Engineer: How does a small binder grip a surface where exposed aromatic and aliphatic side chains lie among charged ones? That is the problem posed by this type III secretion system apparatus protein from Candidatus Hamiltonella defensa.

The target sequence is: MDINLVVTRNLQLFVRLAQLPCESIESCMEWRIGQRVVFLEVRQQRVLLTTGRLQEYANNTQLFDLQKRWRLERFQGIPQRIYLLNAGVMVSCCFDFSSRAELWYQIYLQQYVLLRSLPGTWS

The starting minibinder is: MKKKDFDFINGAGFIFVYLRVLVDEIGNKELEKIIEKIRNDEKLFMEFSKFAFKRLAEKYDFKERHSFLDISDEELLEILEEFLKEYRKENK

Folding the sequences together gives this model.
């Protein structure tokens, strides 16, 4: 998939705003910051943003707690998917190419705030 | 991070928050009511999550985060509607 110049510049801006190390923009980028993982991906003409909390014993009670705490207005109307993987708890959403990196960054911050609301050791 | 670390844990209700938004957008009061019940009852949330995952796992490979891109809004709403039918049969 060819990433157009406008999307590429927004990806670069997002990475700079989020202070994520990046030498070159790719269609699937992944970072690990302690127990936080971040995925930024371009697929099917959409931008996928995922923030995850790595943990060994993620469970369905955590999912229930997160979905109950989730508020649409805090995510500027951008719906989220909250799920468990073997690696931990993830919060994902999609943006179309008309959106801007500043929005992506604000949602990134809210994904982190939501995940931080779970009890336990997360610095 | 190993590839298997991204396999979904069984029974996770990964569509529920997205589905809450869809139901709110269409304004269906019956679906809004069942959504609110599921949101506030952990046992019911787990039941919905298992119901939805079983239905989706027959069609989709959930070994990748991107799998949720393949599921249409209409399919998600159908799953919720079918769950509501089952809920009503067991609670009448």
């Amino acid at each position: 998939m060819d990433i157009n110049l406008v999307v590429t510049r927004n990806l670069q801006l997002f990475v700079r705003l989020a202070q994520l190390p990046c030498e070159s923009i790719e269609s699937c980028m992944e970072w690990r910051i302690g127990q936080r993982v971040v995925f930024l991906e371009v697929r099917q003409q959409r931008v996928l943003l995922t923030t995850g909390r790595l943990q060994e014993y993620a469970n369905n009670t955590q999912l229930f707690d997160l979905q109950k705490r989730w508020r649409l207005e805090r995510f500027q109307g951008i719906p989220q998917r909250i799920y468990l993987l073997n690696a931990g708890v993830m919060v994902s959403c999609c943006f179309d190419f008309s959106s801007r990196a500043e929005l992506w960054y604000q949602i990134y911050l809210q994904q982190y705030v939501l995940l931080r609301s779970l009890p336990g050791t997360w610095s | 991070m190993k590839k298997k670390d991204f396999d979904f844990i069984n029974g996770a209700g990964f569509i529920f928050v997205y589905l809450r938004v869809l139901v709110d957008e269409i304004g269906n009061k019956e679906l809004e009511k069942i959504i609110e019940k599921i949101r506030n009852d952990e046992k019911l949330f787990m039941e919905f999550s298992k119901f939805a995952f079983k239905r989706l796992a027959e069609k989709y490979d959930f070994k990748e985060r991107h799998s949720f891109l393949d599921i249409s809004d209409e399919e998600l709403l159908e799953i919720l509607e079918e769950f509501l039918k089952e809920y009503r049969k067991e609670n009448k």

Analyst: It has to cover oily patches on both helices and strands without leaving buried polar groups unpaired. Every structure and outcome here is computed, by comparing predicted interfaces, and none is measured.

Engineer: What does the first round, K3L+V17I+Y18E+H66P, do?

Analyst: The modelled interface improves, and this becomes the working design. In the binder's opening loop, L3 reaches target F39, where lysine had no stable partner. In helix 1, I17 adds target P79 to valine's contacts, and E18 forms a salt bridge with target R81. Loop residue P66 trades histidine's contacts around target E41 for a backbone hydrogen bond to R81. No single edit can take the credit.

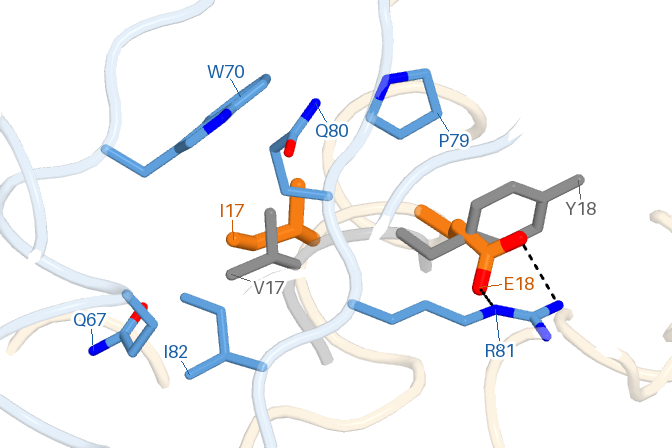
V17I and Y18E near target W70, P79 and R81, with old side chains gray, new ones orange and target residues blue. Each close-up shows one of several predicted models, with close polar atoms joined by dashes; a bond that most other predictions lack is treated as absent in the text.

Engineer: And F6D+E42D+E64L+F68Y?

Analyst: The modelled interface deteriorates. Binder D6 and Y68 gain hydrogen bonds, but the shorter D42 loses its bond to target T61, and L64 gives up a salt bridge with target R43. The new bonds apparently fail to offset those losses and the removal of the F6 ring.

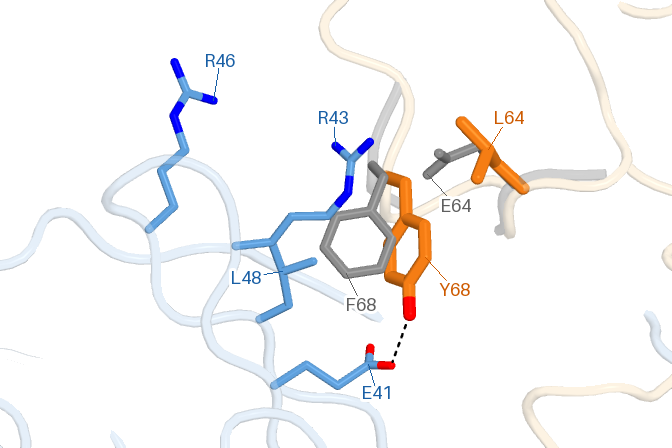
F68Y and E64L beside target E41, R43, R46 and L48.

Engineer: What about E42Q alone?

Analyst: Essentially nothing changes. From helix 3, glutamine still hydrogen-bonds to target T61 and rests against target F64, so the charge seems dispensable.

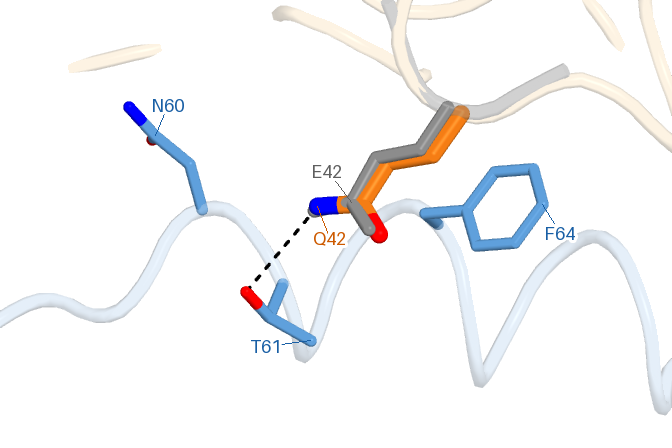
E42Q with target N60, T61 and F64.

Engineer: How does E18I fare?

Analyst: The modelled interface deteriorates sharply. Isoleucine keeps the contact with target P79 but cannot pair with R81, and the binder's P66 and R20 lose hydrogen bonds too. As a lone edit, it suggests the salt bridge helps hold the surrounding interface in place.

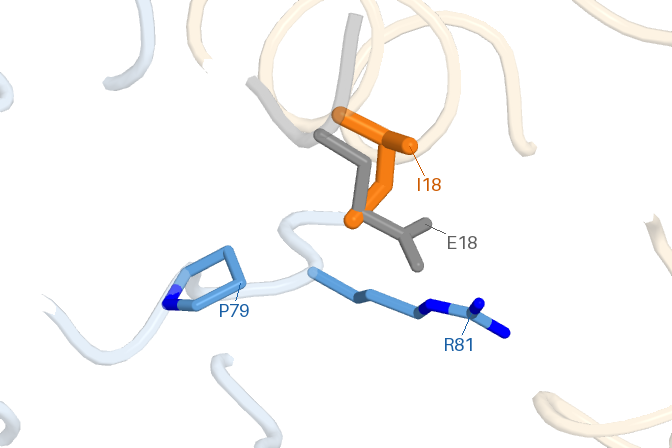
E18I next to target P79 and R81.

Engineer: What happens with M1R+R39W+E64Y+I71E?

Analyst: It brings a large deterioration. Binder R1 loses methionine's contact with target L54, and Y64 drops the bridge to target R43. In helix 2, W39 reaches target W70 but loses arginine's hydrogen bond to the target K68 backbone. A new bridge from binder E71 to target R81 does not rescue the set.

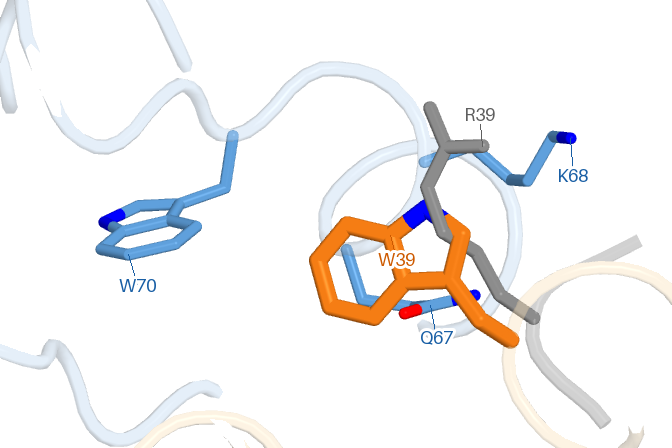
R39W against target Q67, K68 and W70.

Engineer: And N10L?

Analyst: The modelled interface holds level. Loop residue N10 hydrogen-bonds to target N60 and the L84 backbone, while leucine only grazes them. Those bonds look less important than the structure implies.

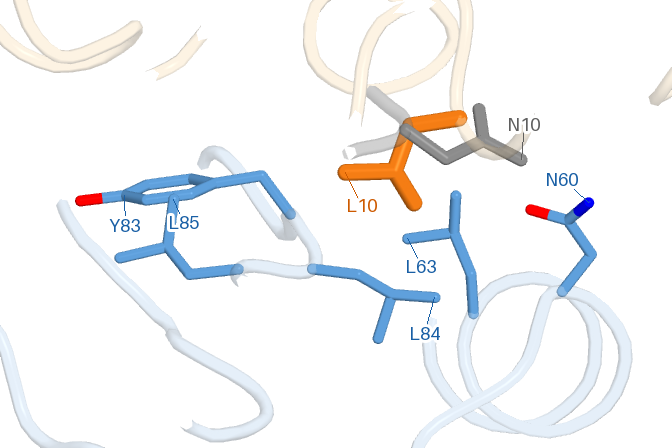
N10L among target N60, L63 and L84.

Engineer: What comes of L3V+A12I+E18Y+M46I?

Analyst: Here the modelled interface deteriorates. Binder V3 no longer reaches target F39, I12 loses alanine's contact with target L63, and I46 still meets target N60. Y18 lies against target R81 without a salt bridge, which fits the E18I result, though the blame may be shared.

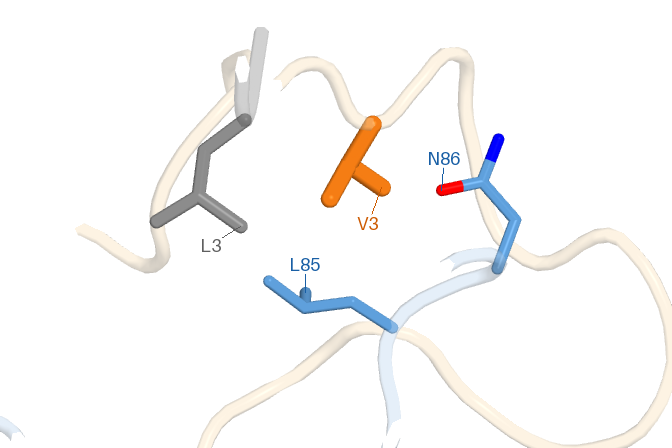
L3V, with the old binder overlaid on the new pose and target L85 and N86 drawn.

Engineer: How about F6M+N40L+F45I+M46N?

Analyst: The deterioration is severe. Binder M6 loses the ring's hold on target L85, N86 and A87, and L40 cannot hydrogen-bond to target K68 as asparagine does. In helix 3, I45 loses target L63 and N46 scarcely meets N60. Thinner packing at several places is a plausible cause.

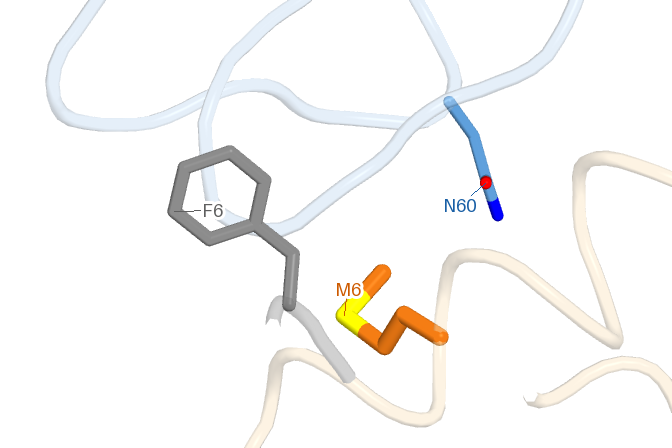
F6M, with the old binder overlaid on the new pose and target N60 drawn.

Engineer: Does D41E make a difference?

Analyst: No appreciable one. Either acid at this binder loop position only brushes target F64, so the extra methylene seems to have little to offer.

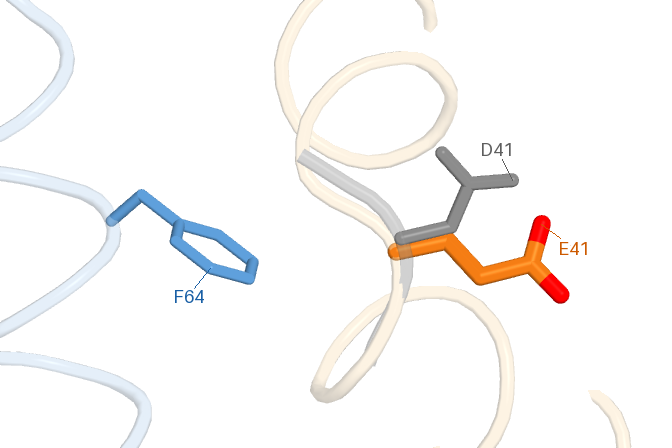
D41E near target F64.

Engineer: And K2R?

Analyst: The outcome stays about the same. Binder R2 gains a salt bridge and a backbone hydrogen bond with target E30, which lysine hardly reaches. An ion pair at the chain's end may be too exposed to add much.

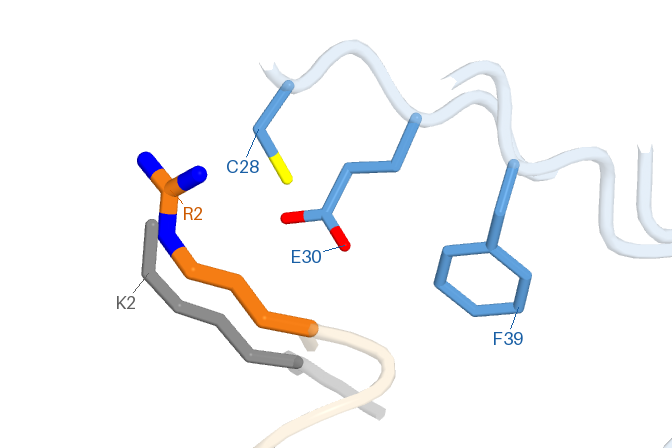
K2R with target C28, E30 and F39.

Engineer: What does L3Q+I9E+E18W+R39Y do?

Analyst: The modelled interface deteriorates badly. Binder Q3 leaves target F39, loop residue E9 loses the backbone bond to target L84, and Y39 loses target K68. W18 covers target P79 and R81 but offers no countercharge. The losses cannot be separated.

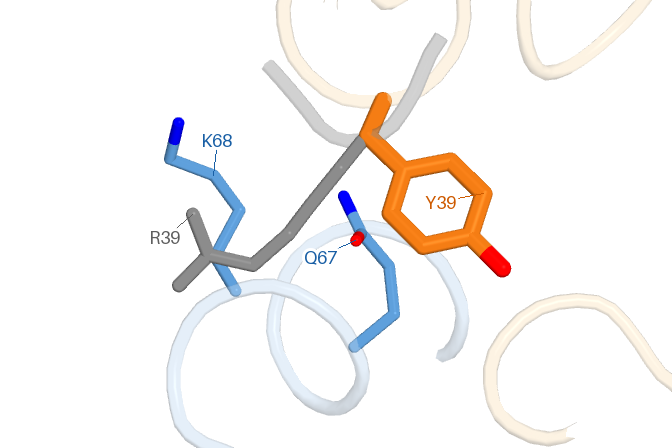
R39Y beside target Q67 and K68.

Engineer: What about N10G?

Analyst: Again there is no real shift, although glycine keeps no lasting target contact. With leucine also tolerated, the binder's asparagine appears optional.

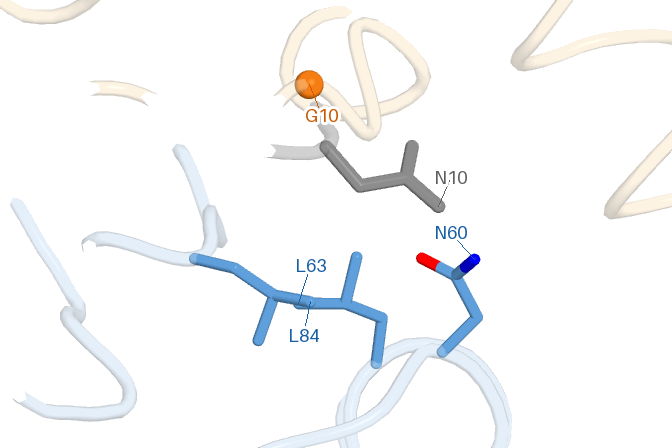
N10G near target N60, L63 and L84.

Engineer: And I9K?

Analyst: The modelled interface improves, so this is the new working design. Isoleucine has a backbone bond to target L84 and lies against L85 and N86, whereas lysine only skims N86. Neighbouring binder residues D7 and F8 lose contacts as well. The contacts do not explain the gain.

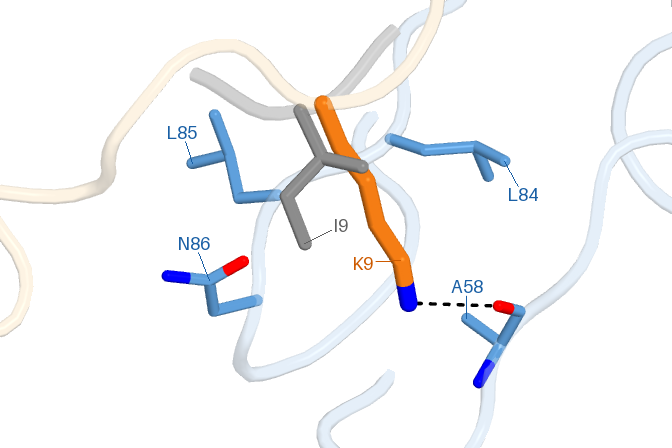
I9K with target A58, L84, L85 and N86.

Engineer: How does M1Y do on that background?

Analyst: It leaves things much as they are. Binder Y1 settles against target V37 and L54, where methionine only brushes A87. As with K2R, extra contact at the tip brings no evident benefit.

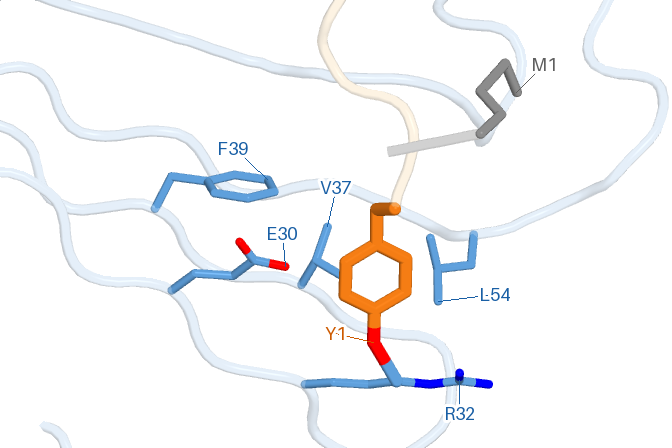
M1Y, with the old binder overlaid on the new pose, near target V37, F39 and L54.

Engineer: What about F16D+V21L+F45I+R65F?

Analyst: A steep deterioration follows. In helix 1, D16 gains a hydrogen bond to target Q67, while L21 shifts from target W70 to P79. Binder I45 keeps only target F64, and F65 swaps arginine's contact with target F39 and bridge to target E41 for contact with Y83. F45I has now appeared in two large declines, though never alone.

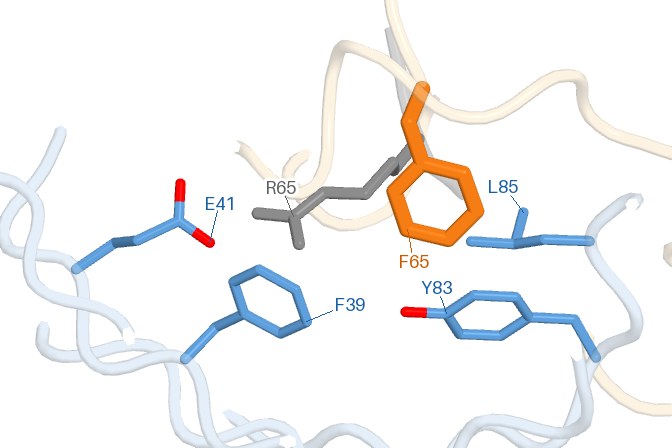
R65F among target F39, E41, Y83 and L85.

Engineer: And D7S+R39H+E42L+F45Y?

Analyst: The modelled interface is roughly unchanged. Binder S7 stays as peripheral as aspartate. H39 loses the bond to the target K68 backbone but also removes a positive charge near target R71. L42 gives up target T61, and Y45 gives up L63, yet both still cover target F64. Those lost contacts may be minor, or the effects may cancel.

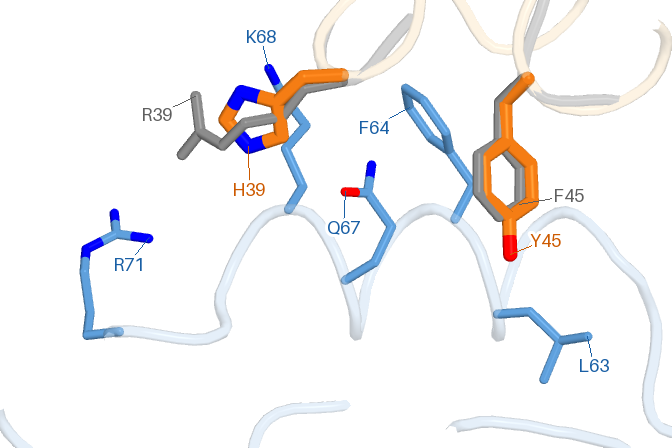
R39H and F45Y with target L63, F64, Q67, K68 and R71.

Engineer: Which design comes out best overall?

Analyst: The one carrying K3L+V17I+Y18E+H66P from the first round, plus I9K. Its interface is confidently predicted, though real binding remains unknown.

Its sequence is: MKLKDFDFKNGAGFIFIELRVLVDEIGNKELEKIIEKIRNDEKLFMEFSKFAFKRLAEKYDFKERPSFLDISDEELLEILEEFLKEYRKENK

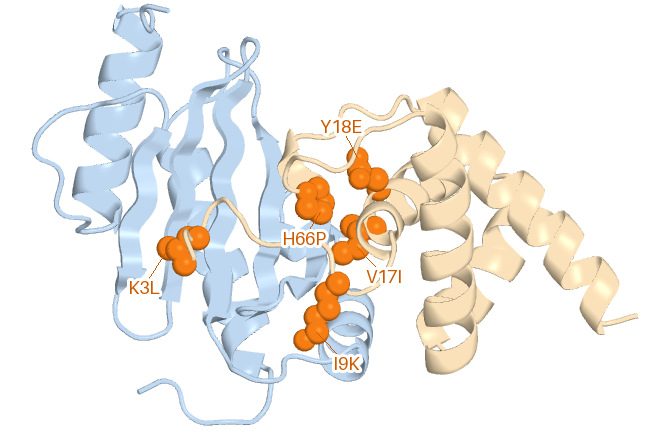
The final complex, with the target pale blue, the binder pale orange and side chains that differ from the start as orange spheres.

Engineer: So what does this target want from a binder?

Analyst: Most clearly, the predictions favor glutamate at binder position 18, facing target R81. They also favor lysine over isoleucine at 9, for reasons that remain unclear.

On evidence from grouped edits, they favor hydrophobic cover from binder L3 over target V37 and F39, from F6 over target L85, and from I17 beside target W70 and I82. Binder position 45 seems to want an aromatic ring against target F64 and Q67. The bridges from binder E64 to target R43 and binder R65 to target E41 look worth keeping, as does arginine or histidine at binder 39.

Binder positions 10 and 42 tolerate some variety, and added contacts at 1 and 2 bring no predicted gain. The predictions argue against a hydrophobic residue at 18 and, more tentatively, against isoleucine at 45, tryptophan or tyrosine at 39, and smaller or polar replacements at 3 and 6.